The binder covered a surface of the target made largely of β-strands, edged by loops and part of a helix, where charged and nonpolar side chains lay side by side. The target was a DUF2283 domain-containing protein from the FCB group of bacteria, and the binder was a nanobody.

Target sequence: MKTVSLQITYRKGKPFAAYIYLSRRNGQKSVRTEAISEDFLIDYAQDETPLGIEIVSPGMVSIDEIQAVFDRLRISRPPRIELEPLKAA

Starting nanobody: EVQLVESGGGLVQPGGSLRLSCAASGFRRPILYMSWVRQAPGKGLEWVATIDEDGSDKDYVDSVKGRFTISRDNAKKSLYLQMNSLRAEDTAVYYCAKETSEKRFGFYRGQGTLVTVSS

Backbone model:
């Protein structure tokens, strides 16, 4: 059972961007985006619930760096196997 | 910390030319896709052109094809837009942008450089 929903966008067969969908209550929409580094953007709901993580350059970040974002957001890390598609390119 | 700074804008007559520059600094990773976007007075952001990491793939909005040329110099961390045959409708603030996903169009951009095309 997957614990996150991962979307990878490709251009010319190479990863261009990736997005990790986090849990959201029905009807929540992103109202604020924070750049926590040049690699990661976080979308927040109005109540500051993190809704998603955008990975700006998926081929250039490590799985450890991604999991550190989960730690920063104080949400449980996904199993590493769920993030492995980012490294298959 | 990360910074994009545009320059080269000015007042030019229709049919004239300008070359815009953008200096990137503070980025520790290679920038894969860079774009020029513009905002005409009273309007939203419009995508103009995009260039990939090594310059082998360039794409333009239809209204500027054949008139504008995007280029980059990775050693200088710079992006350029050569604008020829300028028209009044090209009047806008031009921004250099680092591409993210399409849903965040223009999120990483500088302060812009004004281009005015007027008789």
């Amino acid at each position: 059972m997957k614990t996150v929903s991962l979307q990878i966008t490709y251009r010319k067969g190479k990863p261009f961007a990736a997005y990790i969908y986090l849990s959201r209550r029905n009807g929540q929409k992103s109202v604020r985006t924070e750049a926590i580094s040049e690699d990661f953007l976080i979308d927040y709901a109005q109540d500051e619930t993190p809704l998603g993580i955008e990975i700006v350059s998926p081929g250039m970040v490590s799985i450890d760096e991604i999991q550190a974002v989960f730690d920063r957001l104080r949400i449980s890390r996904p199993p590493r196997i769920e993030l492995e598609p980012l490294k298959a390119a | 910390e990360v910074q994009l700074v545009e320059s080269g804008g000015g007042l030019v007559q229709p049919g004239g030319s300008l070359r815009l520059s953008c200096a990137a600094s503070g980025f520790r990773r290679p920038i894969l896709y860079m774009s020029w976007v513009r905002q005409a007075p009273g309007k939203g952001l419009e995508w103009v052109a995009t260039i990939d990491e090594d310059g082998s793939d360039k794409d333009y909005v239809d209204s500027v094809k054949g008139r504008f040329t995007i280029s980059r110099d990775n050693a200088k961390k710079s992006l350029y837009l050569q604008m020829n045959s300028l028209r009044a409708e090209d009047t806008a603030v031009y921004y250099c942008a680092k591409e993210t996903s399409e849903k965040r169009f223009g999120f990483y951009r500088g302060q812009g450089t004004l281009v005015t095309v007027s008789s």

Nothing was tested at the bench, so every structure and every change in binding described here is a computed prediction. Residues are numbered sequentially along each chain, not by an antibody scheme.

At the start, the nanobody's CDR1 loop lay against target E38, D39 and M60 and also reached R11 and F16. CDR2 met target K12, while CDR3 spread over the strands around target L41 and E54. Each variant was built on the template, meaning the best design so far, and compared with it.

E102P was predicted to be tolerated, and the template stayed as it was. This CDR3 glutamate had only grazed target R11, whereas proline rested against target F16. The new nonpolar contact brought no evident benefit.

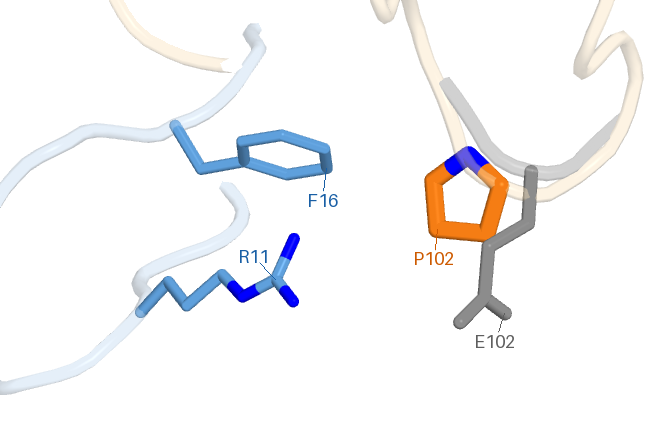
E102P beside target R11 and F16, with the old side chain in gray, the new one in orange and target residues in blue. Only one of the repeated predictions is pictured each time, with dashes for its possible hydrogen bonds; the text goes by what most predictions agree on, which may be fewer bonds.

P30L/Y33F, in CDR1, left predicted affinity about level and was not kept. Leucine lost the proline's contact with target M60, and binder R29 stopped packing against target E38. Phenylalanine lay against target R11 and F16 as tyrosine had, suggesting that this contact did not need the hydroxyl.

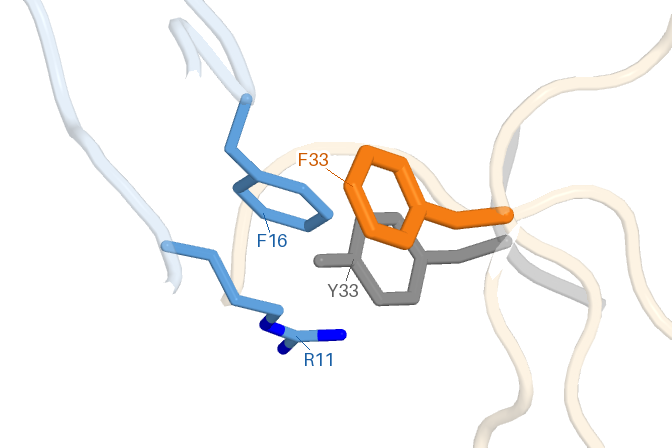
Y33F with target R11 and F16.

Y33W/T100V/F107L was predicted to be harmless, without displacing the template. The larger tryptophan added target K12 to its contacts. In CDR3, valine kept target V56 but lost L41, and leucine only brushed L41 where phenylalanine had covered target T33, A35 and L41. Binder K98 also lost its hydrogen bond to the target E38 backbone. Gains and losses may have cancelled, or each may have mattered little.

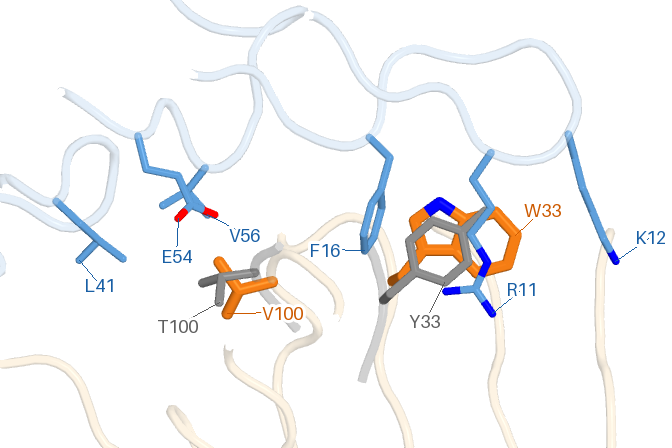
Y33W and T100V with target R11, K12, F16, L41, E54 and V56.

With R29K/S101L/F107P, predicted affinity rose, and the variant became the template. In CDR1, lysine preserved arginine's salt bridges to target D39 and E65, while a hydrogen bond to the target M60 backbone gave way to one from its own backbone to target E38. In CDR3, serine had only hydrogen-bonded to target E54. Leucine kept the bond made by the backbone and packed among target T9, F16, A17, Y19 and E54. Proline at 107 touched only target L41, and binder K98 and Y108 gained contact with target V56. Burying leucine on a partly aromatic patch is a plausible source of the gain, although the mutations arrived together.

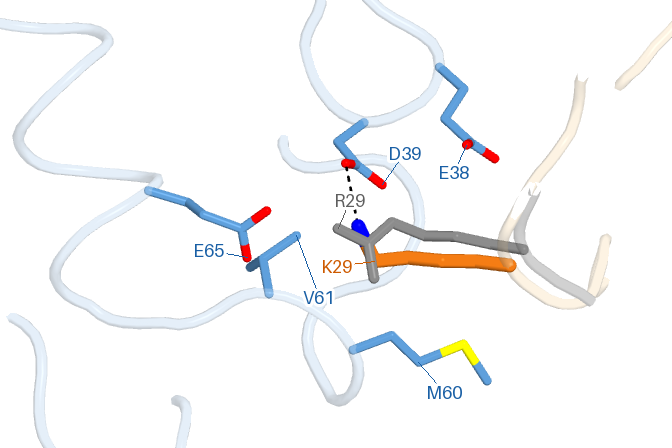
R29K with target E38, D39, M60, V61 and E65.

S56R made no real difference to predicted binding and was left behind. The CDR2 serine had been at the fringe of target K12, and arginine found no lasting partner, as might be expected of a positive side chain near a lysine.

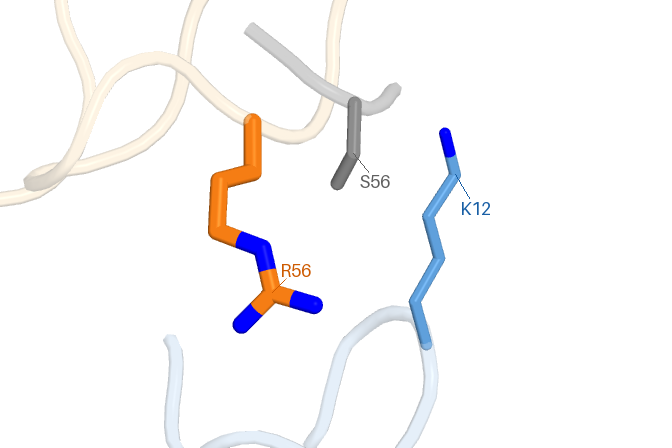
S56R near target K12.

K58I/E102R was predicted to be advantageous and was carried forward. Position 58, in CDR2, had no stable contact with the target before or after. At 102, a glutamate that was idle in this template became an arginine that formed salt bridges with target D43 and E54, hydrogen-bonded to target T33 and lay against target L41. A positive charge suits that acidic patch, but binder R104 gave up the same polar partners. Position 102 may simply have been the better place from which to reach them, though a contribution from K58I cannot be excluded.

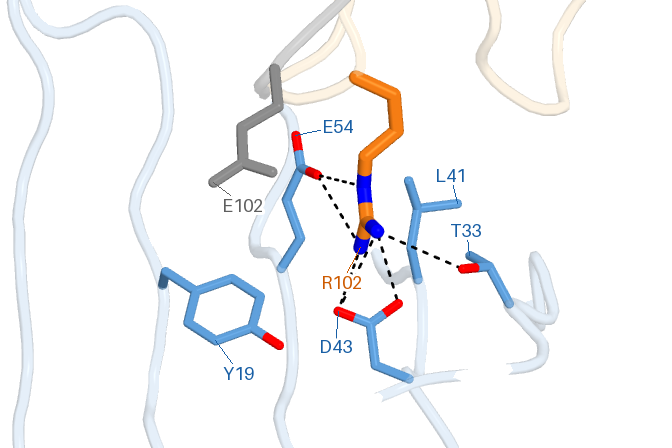
E102R with target Y19, T33, L41, D43 and E54.

L32A/L101I/R102K was predicted to be severely damaging and was discarded. The variant could not be placed reliably on the target, so its contacts are unknown. In the template, L32 of CDR1 had touched target F16, L101 had filled the patch beside it, and R102 had held target D43 and E54. Even conservative-looking mutations change shape and reach, but the loss cannot be assigned to any one of these.

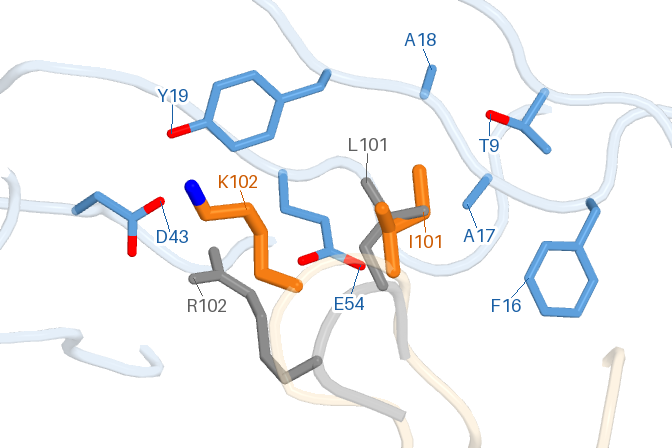
L101I and R102K with target T9, F16, A17, A18, Y19, D43 and E54.

The R28K/L101S variant was predicted to bind more weakly and was not adopted. Position 28 in CDR1 bonded to target E38 through its backbone with either side chain. Serine at 101 likewise kept the backbone bond to target E54, but it shed all of leucine's packing, the likelier cause of the decline. Binder R102 also let go of target L41 and D43 as binder R104 returned to the acidic patch.

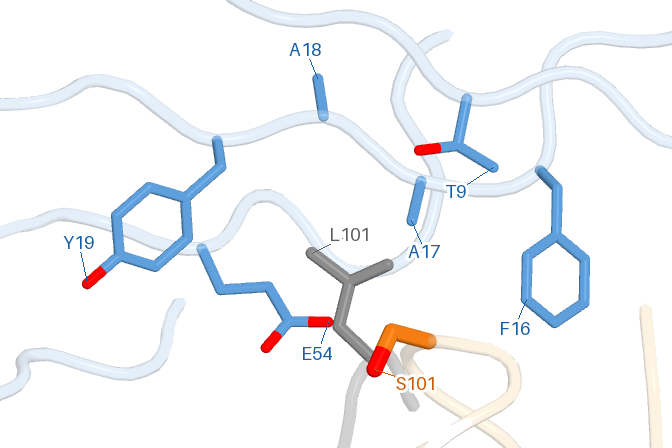
L101S with target T9, F16, A17, A18, Y19 and E54.

Y33A made predicted affinity fall sharply, so tyrosine stayed. Its ring had rested against target R11 and F16, and alanine held on to neither. An aromatic ring offers a broad face to both arginine and phenylalanine. Since variants with phenylalanine or tryptophan here had been tolerated, this lone mutation pointed to the ring's bulk as what mattered.

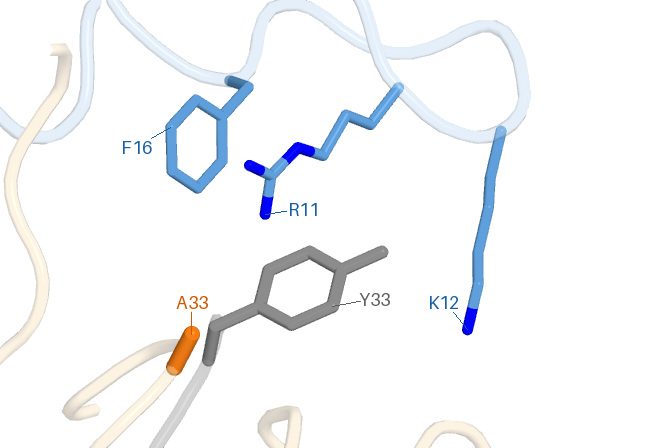
Y33A with target R11, K12 and F16.

K98V/L101S was predicted to be very harmful and was dropped. No dependable bound arrangement emerged. In the template, K98 of CDR3 had hydrogen-bonded to the target E38 backbone and leaned on target V56. A valine side chain cannot donate such a bond, and losing it along with the bulk of L101 may have loosened CDR3 too far.

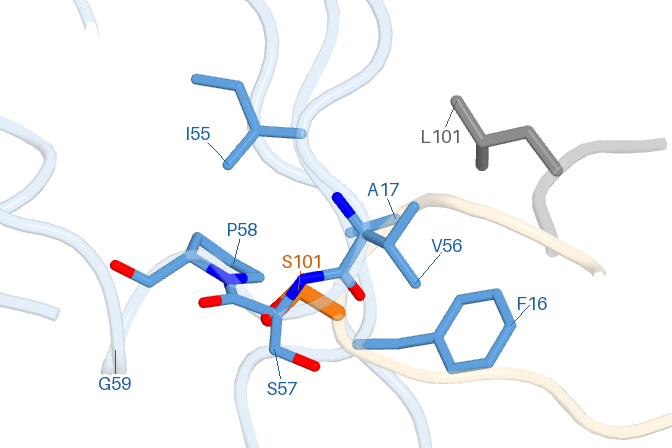
L101S, with the variant laid onto the template's pose, beside target F16, A17 and I55 to G59.

K29R/Y33W was predicted to be tolerated, leaving the template unchanged. Arginine kept the salt bridge to target D39 and reached target S57 and the M60 backbone. Tryptophan again extended to target K12, which binder D52 and S56 also engaged. Meanwhile, binder F27 and K98 lost contacts with target E38, so the interface seemed rearranged more than improved.

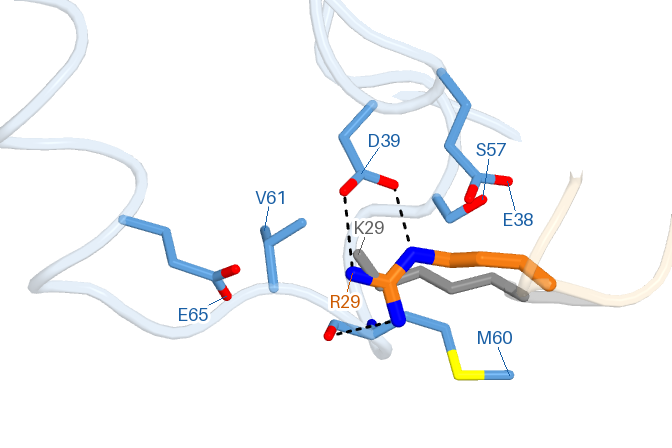
K29R with target E38, D39, S57, M60, V61 and E65.

R104P was predicted to bind far more tightly and became the new template. Neither residue at this CDR3 position made a lasting contact with the target, so the contacts do not explain the gain. Proline restricts the backbone and might have held the loop in its bound shape. It also removed an arginine that could have competed with binder R102 for the acidic patch.

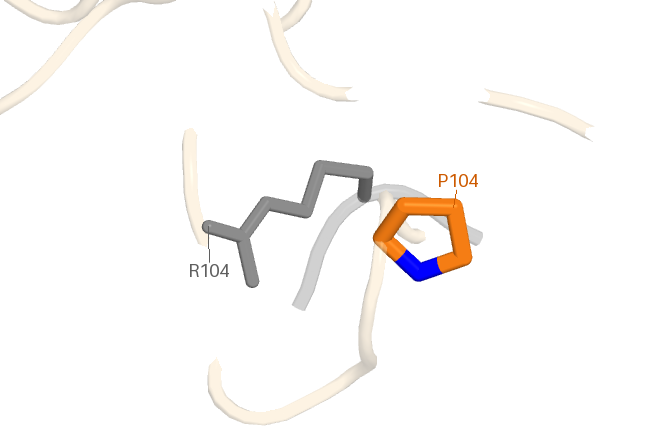
R104P, with no target residue close enough to be drawn.

With K29R/Y33W/L101S, predicted affinity fell steeply, and the template stood. Arginine and tryptophan retained the contacts of the residues they replaced. Serine added a hydrogen bond to target E54 but gave up the packing around target F16 and Y19. Because K29R/Y33W had been neutral on the previous template, L101S was the probable cause: a hydrogen bond apparently could not repay the lost nonpolar contact.

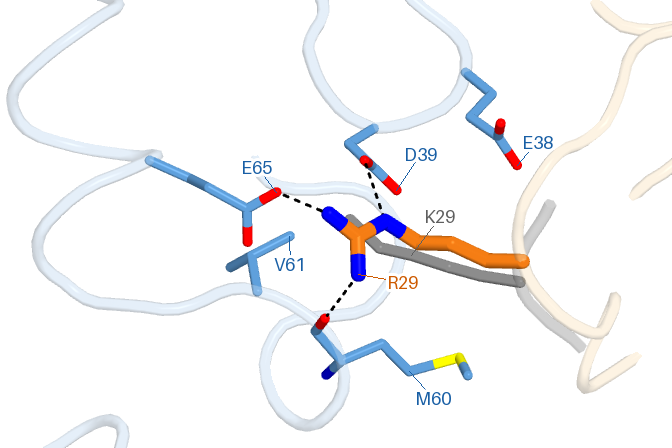
K29R beside target E38, D39, M60, V61 and E65.

R28T/K29R/L32I, all in CDR1, was predicted to be harmless but was not taken up. Threonine replaced a salt bridge to target E38 with a hydrogen bond and kept the backbone bond. Arginine at 29 maintained the salt bridges to target D39 and E65. Isoleucine settled against target M60, where leucine had skimmed target P15 and F16. This stretch appeared to accept varied side chains.

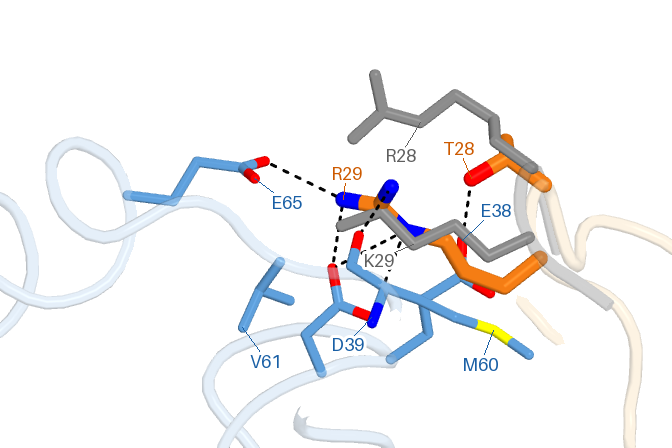
K29R and R28T with target E38, D39, M60, V61 and E65.

S56R/L101Y was predicted to be highly damaging and was set aside. Position 56 remained out of steady contact, and S56R alone had earlier been neutral, which implicated the tyrosine. It still touched target T9, F16 and A17 but no longer packed against Y19 or E54. Next door, binder R102 shifted toward target Y19, losing target T33, L41 and its salt bridge to E54. The ring was probably too large to fit without disturbing the loop.

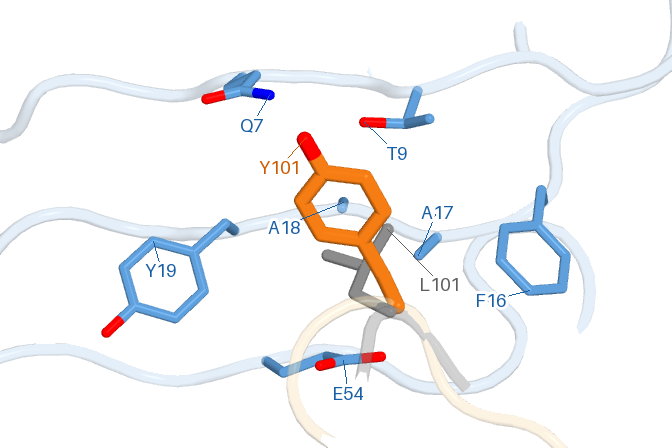
L101Y with target Q7, T9, F16, A17, A18, Y19 and E54.

K29R/T100V/L101S was predicted to bind much more weakly and went no further. Arginine preserved lysine's contacts, and valine sat on target L41 and V56 just as threonine had. Of leucine's packing partners, serine retained only target F16. Binder E99 came away from that residue, and binder R102 from target T33 and L41, hinting that L101 also helped position its neighbors.

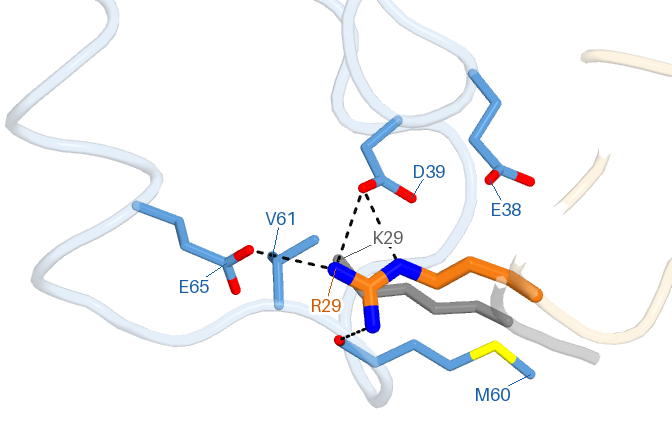
K29R near target E38, D39, M60, V61 and E65.

Y108L was predicted to be strongly harmful, and tyrosine was retained. At the end of CDR3, it had packed against target A35, E38, L41 and V56 and hydrogen-bonded to the target S37 backbone. Leucine made only glancing contacts and no such bond. Hydrophobicity alone seemed insufficient, although this mutation could not separate the value of the ring from that of the hydroxyl.

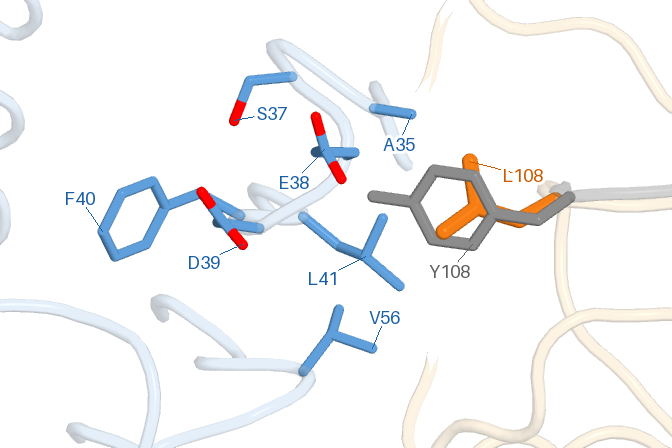
Y108L with target A35, S37, E38, D39, F40, L41 and V56.

G26S/T50V/L101I lowered predicted affinity and was not kept. Positions 26 in CDR1 and 50 in CDR2 had at most marginal contact with the target. Isoleucine held target F16 and E54 but lost T9, A17 and Y19, and binder K29 stopped packing against target M60. Isoleucine branches closer to the backbone than leucine and may have fitted the patch less well, though it was never tried alone.

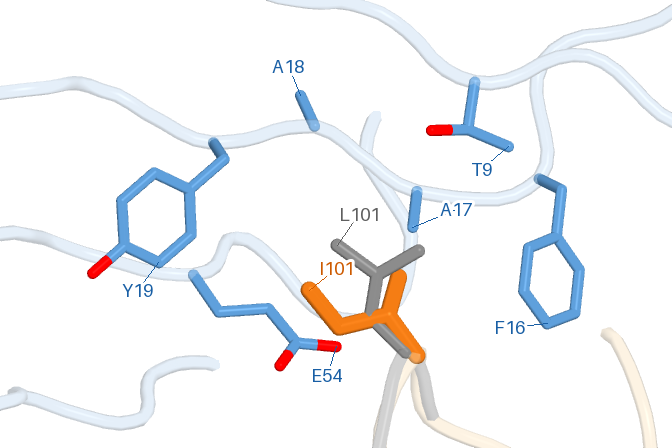
L101I with target T9, F16, A17, A18, Y19 and E54.

The best design overall carried R29K/K58I/S101L/E102R/R104P/F107P. It had a confidently modelled interface and was predicted to bind far more tightly than the starting nanobody.

Its sequence: EVQLVESGGGLVQPGGSLRLSCAASGFRKPILYMSWVRQAPGKGLEWVATIDEDGSDIDYVDSVKGRFTISRDNAKKSLYLQMNSLRAEDTAVYYCAKETLRKPFGPYRGQGTLVTVSS

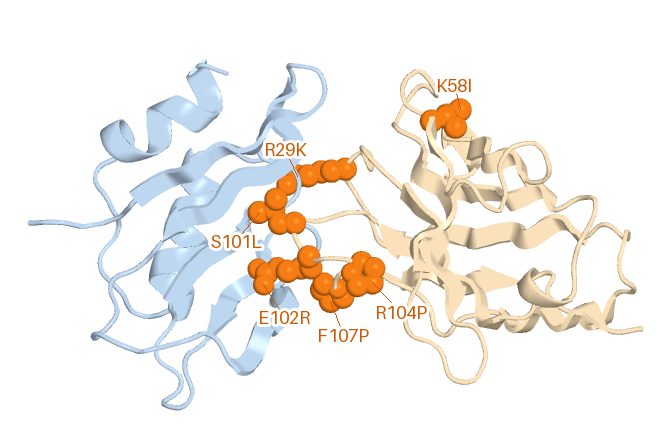
The whole final complex, with the target in pale blue, the binder in pale orange and side chains that differ from the start as orange spheres.

Against this target, the predictions favored a binder anchored mainly through CDR3. They preferred leucine at 101 for the patch around target F16, A17 and Y19, arginine at 102 for target D43 and E54, and tyrosine at 108 for target A35, L41, V56 and the S37 backbone. Proline at 104 was strongly favored over arginine once R102 was present, despite having no target partner. K98 looked worth keeping, though it was never changed alone.

In CDR1, the predictions favored an aromatic ring at 33 against target R11 and F16, and accepted either lysine or arginine at 29 beside target D39 and E65. Binder positions 28, 30 and 56 were more forgiving. The changes to avoid were alanine at 33, leucine at 108, and a smaller, bulkier or differently branched side chain in place of L101, since every variant that replaced that leucine was predicted to bind more weakly.